Scientist: The target is a bacterial zinc ribbon domain-containing protein, possibly just one domain of it, and the binder is an antibody Fv. What is the site like?

Colleague: It spans helix, strand and neighbouring loops, mixing charged and hydrophobic side chains. All structures and outcomes here are computed, and none has been checked by experiment.

Scientist: The target sequence is: MSLLIEPVFSGPRKVLQQAHDILAAAHIASRLTLPKRTDSLLKVSREHADQARMLLARWNVPEGRVLSAVEAAFYFCPACHAALSDGALRCPACGAFVGDPHAL

The starting Fv, numbered sequentially along each chain, is: VH: QVQLVQSGAEVKKPGASVKVSCKASGYTFNSNKVHWVRQAPGQGLEYMGWINLKLDLTNYAQKFQGRVTMTRDTSISTVYMEVRRLRSDDTAVYYCATQDDYIDVWGQGTLVTVSS VL: DIVMTQSPSSLSASVGDRVTITCRASQNIDKFLHWYQHEPGKAPKLLIYAATKLQGGVTSRFSGSGSGTDFTLTISTLQPEDFATYYCLQDSIFPNTFGGGTKVDIK

Co-folded model of the target and the binder:
Amino acid sequence: MSLLIEPVFSGPRKVLQQAHDILAAAHIASRLTLPKRTDSLLKVSREHADQARMLLARWNVPEGRVLSAVEAAFYFCPACHAALSDGALRCPACGAFVGDPHAL
Amino acid sequence: QVQLVQSGAEVKKPGASVKVSCKASGYTFNSNKVHWVRQAPGQGLEYMGWINLKLDLTNYAQKFQGRVTMTRDTSISTVYMEVRRLRSDDTAVYYCATQDDYIDVWGQGTLVTVSS
Amino acid sequence: DIVMTQSPSSLSASVGDRVTITCRASQNIDKFLHWYQHEPGKAPKLLIYAATKLQGGVTSRFSGSGSGTDFTLTISTLQPEDFATYYCLQDSIFPNTFGGGTKVDIK
């Protein structure tokens, strides 16, 4: 089971497409998404998230940003894994407080 | 304006290989990615894979893994797609296409016929 | 692989008709859905990208709608040059996958 839900990388669309290709060539499935923010997100399975982050960090693209597991939590509820809107204070699925991740 | 010109039609025997070329021409060659798509007679479009020219990477759809190789010669703005161990069901028109934000410019197609 | 279910597989229509073609994705692909027109013997032509955006140089008779899993291509007033086969393509999850195609024939 490989749900592609863990965000690992953000950036402009063209940079995200390159990151998508890097992961594809390493046989790591990934999904392009349209975000509520200005940047698009690249999502992988939780099982492959750390490997994806390592590959993309080694690529070291200036216009994109590898998202740590902590930063990725801003996009998912830590309790139930439901996707979160930008700026959400409460998880819409379970009600858990998910406050502004930049305040941490 | 980018144009893609493919090599001419080919007739092959089962078991042989075919190598189709796709040459970019025009004002600016900006594509960082070339896709290959085929259409067998009476069938729809079937995606084969891509070559990413900036990253020097390839990826193939599972059906073609192990039989297809995509390469390039940047000095002449050309990519190649080779299918090995041809079968009669590889008879198709093969298209190359470039991607800027989306797949938008296509070659004219190359008919490959595999017959005994 | 993402399965793109396109319907109808064929239709007959007259010049002036409104034509609607649908694609359904087996998983959420957001707006990573594109529509192509293909005539035999010619290269495919991009009509609509990102589900709803009209490609430059394409007549405004074509429009697209949808997001997620359900997508529609509409031809508002069918013209003689619109008799072709139409394909949706998703590029959210590799490999890219096409719908089965919709052949639009003259009635």

What happens with heavy Lys33Ile/light Ser92Lys, in CDR-H1 and CDR-L3?

Colleague: This mutant is predicted to bind worse than the start, our first reference. Neither has a dependable pose, so contacts cannot say why.

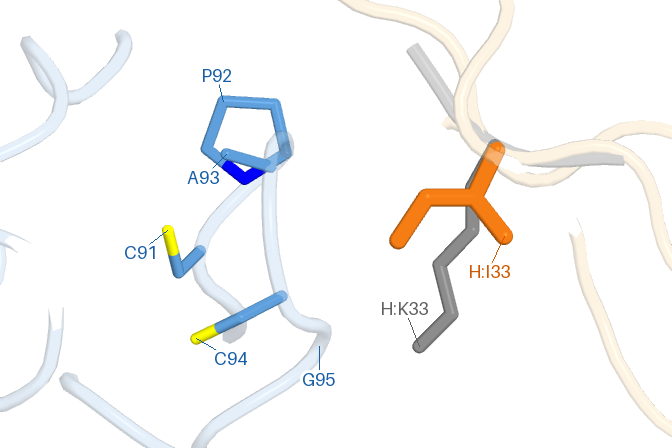
Heavy Lys33Ile near target Cys91 to Gly95, with the old binder overlaid on the new pose, the old side chain gray, the new orange and target residues blue. The close-ups each come from a single predicted structure, whose polar contacts are dashed; some don't hold up in repeat predictions, and the text doesn't count them.

Scientist: And heavy Asn52Asp/light Asp30Gly, in CDR-H2 and CDR-L1?

Colleague: The modelled interface deteriorates. One loop gains a negative charge and the other loses one, but the placement is too uncertain to interpret.

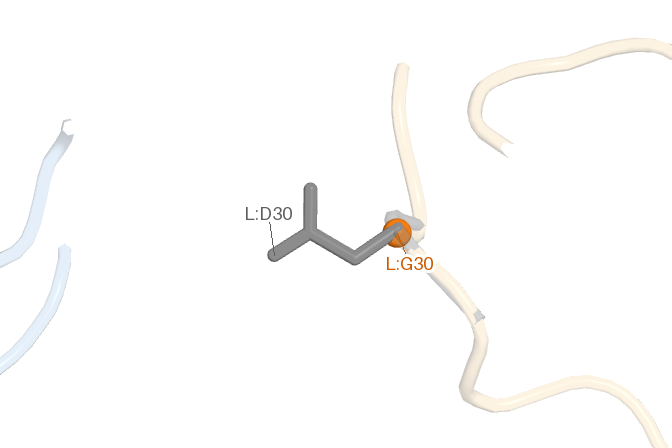
Light Asp30Gly in overlay, with no target residue close enough to draw.

Scientist: What about light Asn28Trp/Asp30Leu, both in CDR-L1?

Colleague: It is also predicted to bind worse. Making this loop more hydrophobic leaves the pose unresolved.

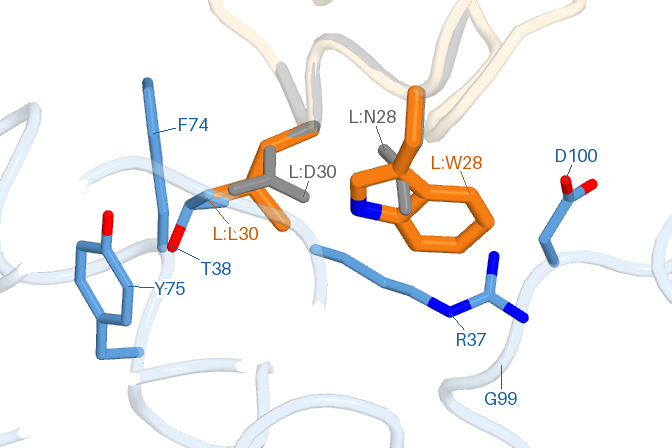
Light Asn28Trp/Asp30Leu in overlay, near target Arg37, Thr38, Phe74 and Tyr75.

Scientist: How does heavy Asn32Tyr/Leu57Val/Asp100Asn fare, with a replacement in each heavy CDR?

Colleague: The modelled interface deteriorates, again with no reliable contacts to explain it. The start remains the reference.

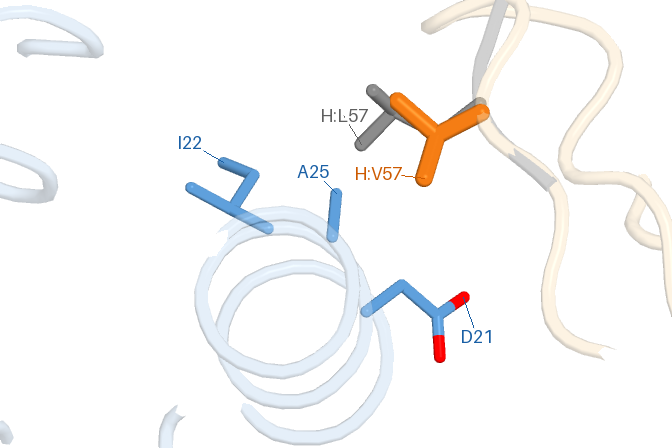
Heavy Leu57Val near target Asp21, Ile22 and Ala25.

Scientist: And heavy Trp50Arg alone, in CDR-H2?

Colleague: The modelled interface improves, and this becomes the reference. With tryptophan there is no settled pose, whereas arginine forms a salt bridge with target Asp21 and a hydrogen bond to target His20. A positive partner for that helix's carboxylate probably helps fix the antibody in place.

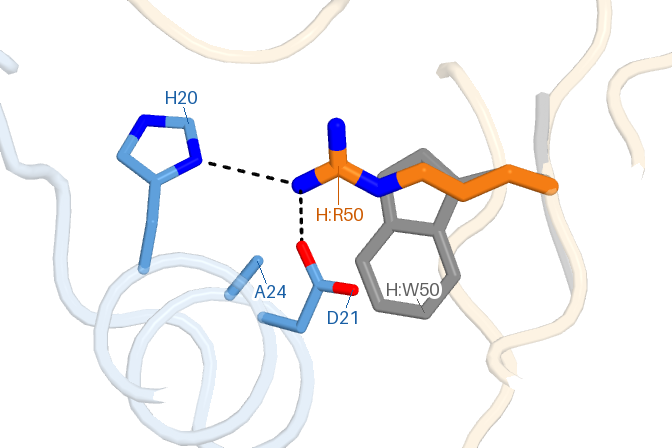
Heavy Trp50Arg with target His20, Asp21 and Ala24.

Scientist: What does light Asp30Ser do in CDR-L1?

Colleague: It is predicted to bind far worse. The aspartate rests against target Thr33 and hydrogen bonds to the backbone of target Leu34, while with serine the whole pose becomes uncertain. The carboxylate's reach or charge seems to matter, which also fits the earlier glycine and leucine mutants.

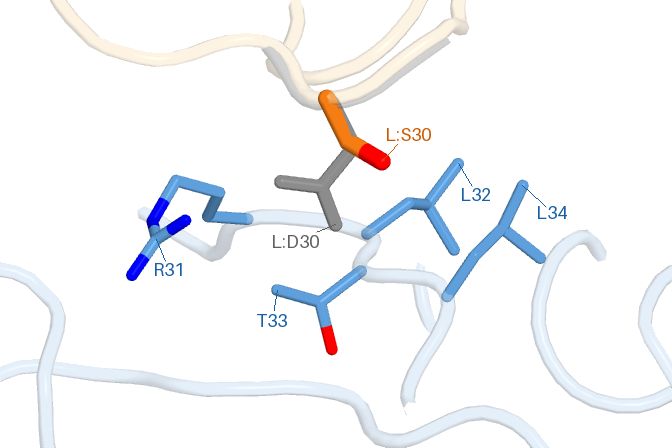
Light Asp30Ser overlaid on the reference pose, beside target Arg31 to Leu34.

Scientist: And heavy Asn32Ile/light Phe32Met, in the first CDR of each chain?

Colleague: The modelled interface holds level, so the reference stays. Heavy Asn32 only grazes target Gln17 and Gln18, and isoleucine makes no lasting contact. Light Met32 keeps the phenylalanine's contacts with target Leu32 and Leu34 but loses Thr33, suggesting the ring is dispensable. Light Asp30 also loses its backbone hydrogen bond, so that bond alone hardly explains the serine result.

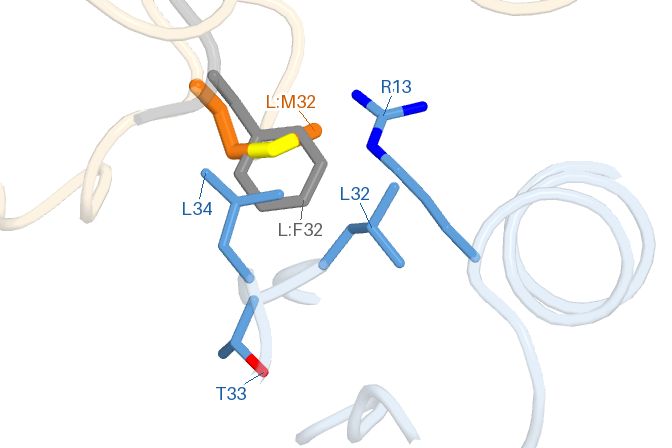
Light Phe32Met with target Arg13, Leu32, Thr33 and Leu34.

Scientist: What of heavy Lys33Thr/Leu57Trp/Asn59Ile, across CDR-H1 and CDR-H2?

Colleague: The modelled interface deteriorates sharply. In the reference, heavy Lys33 forms a salt bridge with target Asp21 and hydrogen bonds to the Gln17 backbone. Heavy Leu57 nestles against target Ile22, Ala25 and Trp59, and heavy Asn59 bonds to the target Asp21 backbone. The mutant has no reliable pose, and lost charge, added bulk or lost hydrogen bonding could each contribute.

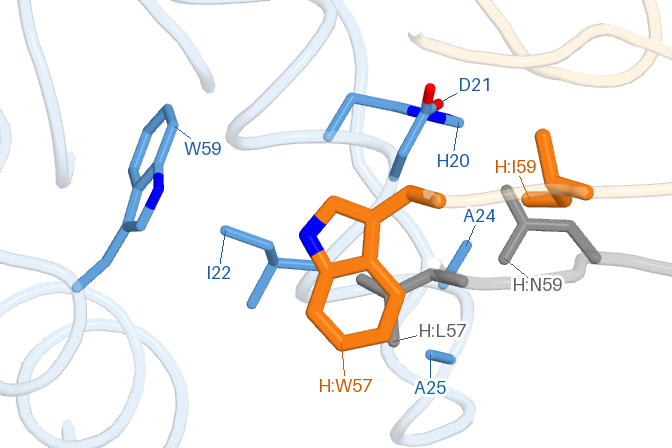
Heavy Leu57Trp/Asn59Ile near target Asp21, Ile22, Ala24, Ala25 and Trp59.

Scientist: Then heavy Leu57Phe/light Asp30Ser?

Colleague: This one is predicted to bind much worse and cannot be placed with confidence. Phenylalanine might fit the leucine's hydrophobic patch poorly, but light Asp30Ser causes a large drop by itself, so the ring cannot be judged.

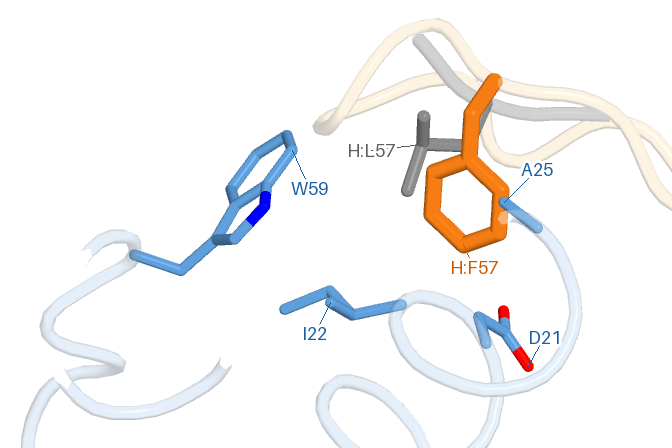
Heavy Leu57Phe overlaid on the reference pose, near target Asp21, Ile22, Ala25 and Trp59.

Scientist: How about heavy Asn59Phe/light Ile93Arg, in CDR-H2 and CDR-L3?

Colleague: The modelled interface deteriorates greatly, and the pose is lost. Phenylalanine cannot supply the asparagine's side-chain hydrogen bond. Light Ile93 lies against target Leu4 and Arg31, so arginine there would put one positive charge beside another. Either could be responsible.

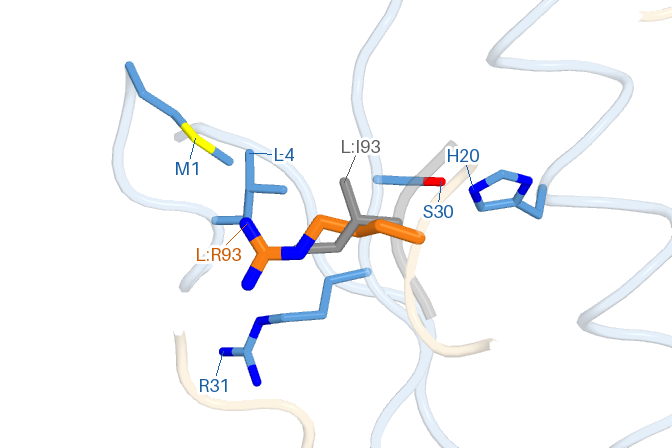
Light Ile93Arg near target Met1, Leu4, His20, Ser30 and Arg31.

Scientist: And heavy Lys33Arg/Leu55Arg/Leu57Asn, in CDR-H1 and CDR-H2?

Colleague: It is predicted to bind far worse, with no trustworthy placement. Heavy Leu55 touches target Gln18, Ile22 and Trp59, sharing a hydrophobic patch with heavy Leu57. Making both polar plausibly spoils that packing, though arginine may also fit differently from lysine at heavy position 33.

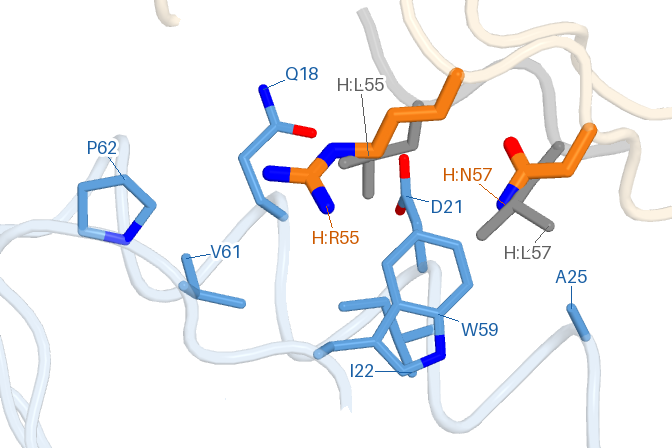
Heavy Leu55Arg/Leu57Asn overlaid on the reference pose, near target Gln18, Ile22, Ala25 and Trp59.

Scientist: What comes of light Phe32Val/Thr52Asp, in CDR-L1 and CDR-L2?

Colleague: The modelled interface improves greatly, making this the new reference. Valine keeps contact with target Thr33 and Leu34 but gives up Leu32, and light position 52 has no steady contact before or after. Elsewhere, heavy Asn59 gains packing and a backbone hydrogen bond at target Ala25, and light Asn28 meets target Arg31. Heavy Arg50 loses its bond to target His20, heavy Leu57 leaves target Trp59, and light Asp30 releases the target Leu34 backbone. The smaller side chain may let the antibody settle differently, but neither replacement is tested alone.

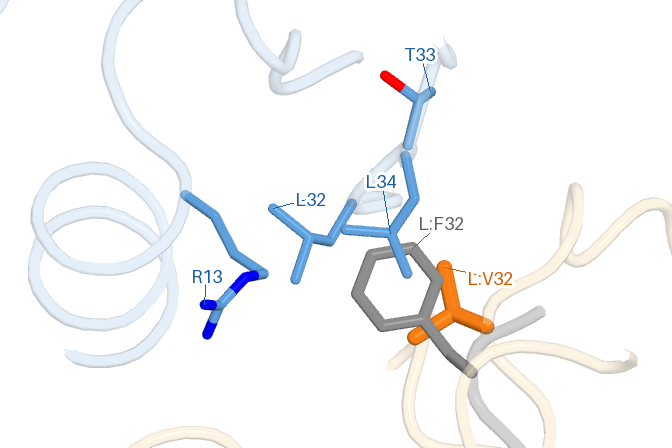
Light Phe32Val with target Arg13, Leu32, Thr33 and Leu34.

Scientist: And heavy Leu55Gly/Asp100Glu/light Asp91Pro, in CDR-H2, CDR-H3 and CDR-L3?

Colleague: That mutant is predicted to bind much worse and has no dependable pose. Glycine removes the leucine's hydrophobic packing, and glutamate lengthens the side chain that forms a salt bridge with target Lys14. Light Asp91 only brushes target His20 and Leu32, but proline could distort its loop. These effects cannot be separated.

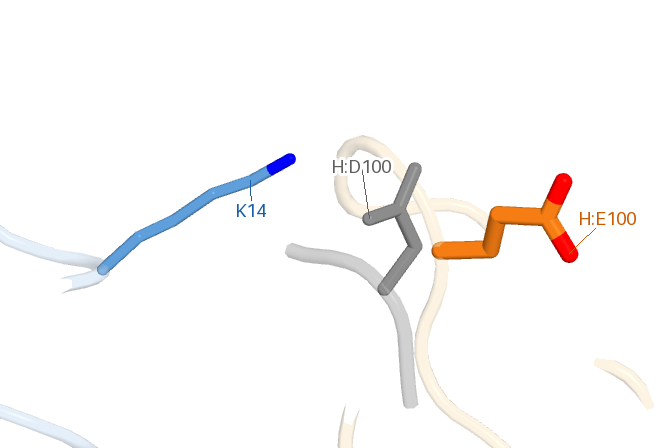
Heavy Asp100Glu overlaid on the reference pose, near target Lys14.

Scientist: What about heavy Asn30Thr/Lys54Asn/light Lys53Asn, in CDR-H1, CDR-H2 and CDR-L2?

Colleague: It is predicted to bind better and takes over as the reference. Heavy Asn54 sits against target Gln18 as the lysine does, and the other positions make no steady contact either way, so contacts do not explain the gain. Shedding positive charge may suit a site rich in lysine and arginine, but that is an inference.

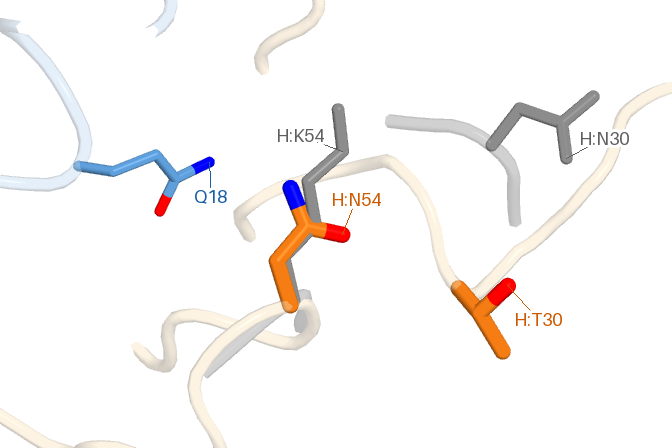
Heavy Asn30Thr/Lys54Asn with target Gln18.

Scientist: How does heavy Asn52Thr/Asn59Gln/Asp100Trp do, in CDR-H2 and CDR-H3?

Colleague: The modelled interface deteriorates severely, leaving the pose uncertain. In the reference, heavy Asn52 hydrogen bonds to target Gln18 and Asp21, and heavy Asn59 to the backbone of target Asp21 and Ala25. Threonine is shorter and glutamine longer, so both could miss their partners, while tryptophan cannot form the salt bridge to target Lys14.

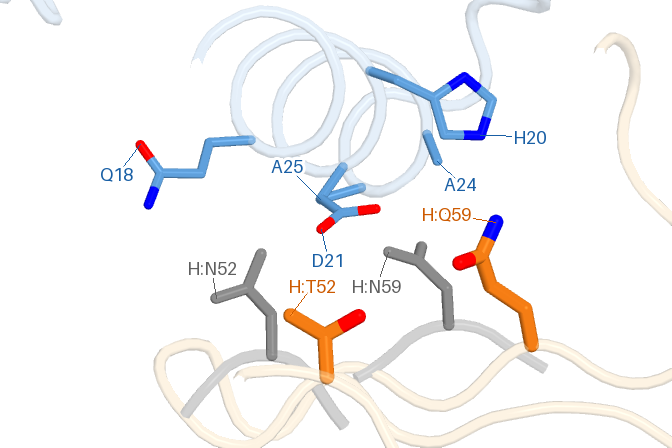
Heavy Asn52Thr/Asn59Gln near target Gln18, His20, Asp21, Ala24 and Ala25.

Scientist: And heavy Phe29Leu/Thr58Ile, in CDR-H1 and CDR-H2?

Colleague: Predicted binding is essentially unchanged, and the reference stands. Neither position holds the target before or after. A salt bridge appears between light Asp52 and target Lys36, without a net benefit.

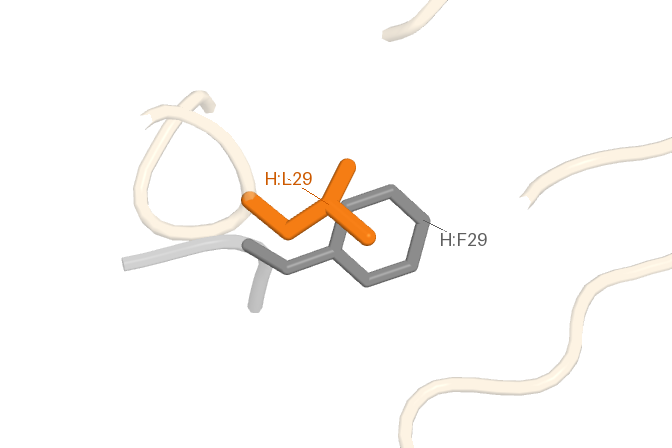
Heavy Phe29Leu, with no target residue close enough to draw.

Scientist: What does light Lys31Gly do in CDR-L1?

Colleague: The modelled interface stays about the same, so it is not carried forward. Glycine removes a positive charge close to target Lys36, and light Asp30 gains packing against target Arg31. Any relief from repulsion may be small, or offset by a more flexible loop.

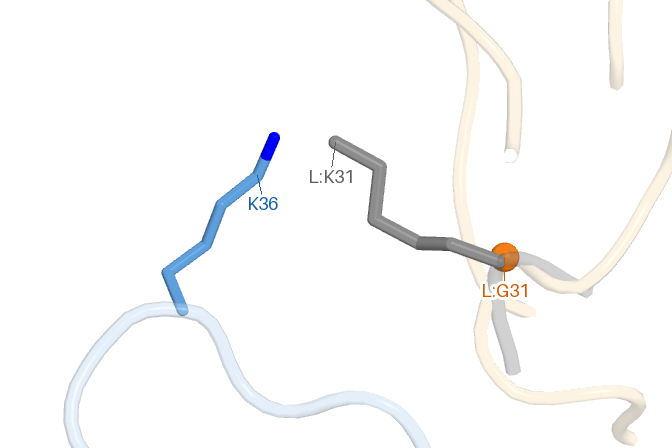
Light Lys31Gly near target Lys36.

Scientist: Which design comes out best overall?

Colleague: The one carrying heavy Asn30Thr/Trp50Arg/Lys54Asn and light Phe32Val/Thr52Asp/Lys53Asn. It is predicted to bind far better than the start, with a confidently modelled interface.

Its sequence is: VH: QVQLVQSGAEVKKPGASVKVSCKASGYTFTSNKVHWVRQAPGQGLEYMGRINLNLDLTNYAQKFQGRVTMTRDTSISTVYMEVRRLRSDDTAVYYCATQDDYIDVWGQGTLVTVSS VL: DIVMTQSPSSLSASVGDRVTITCRASQNIDKVLHWYQHEPGKAPKLLIYAADNLQGGVTSRFSGSGSGTDFTLTISTLQPEDFATYYCLQDSIFPNTFGGGTKVDIK

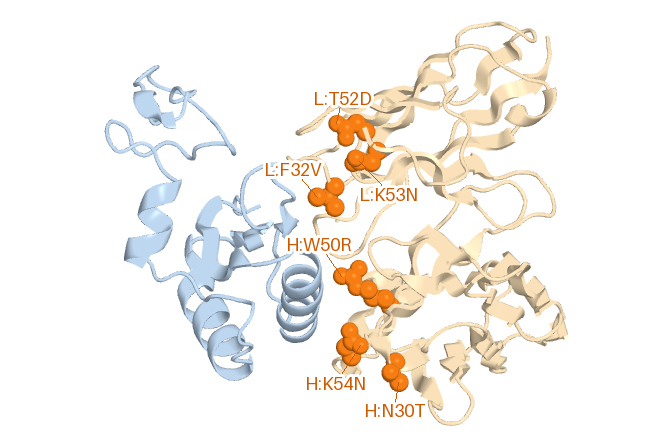
The whole final complex, with the target pale blue, the binder pale orange and side chains that differ from the start as orange spheres.

Scientist: So what does this target want from a binder?

Colleague: The predictions favor positive and polar side chains around target Asp21: heavy Arg50 and Lys33 for salt bridges, and heavy Asn52 and Asn59 for hydrogen bonds along the helix. Heavy Leu55 and Leu57 supply aliphatic packing around target Ile22. Acidic heavy Asp100 and Asp101 meet target Lys14, and Asp101 joins heavy Tyr102 in engaging target Arg13.

On the light chain, they favor Asp30, which ends up in a salt bridge with target Arg31, and a modest hydrophobic residue such as Val32 against target Thr33 and Leu34. Light Ser92 hydrogen bonds to target His20 and the Leu32 backbone, while light Ile93 covers target Leu4.

The clearest thing to avoid is trading light Asp30 for serine. Mutants that make the heavy leucines polar, resize the hydrogen-bonding heavy asparagines or put arginine at light position 93 also fare badly in the models, though those warnings rest on combined replacements.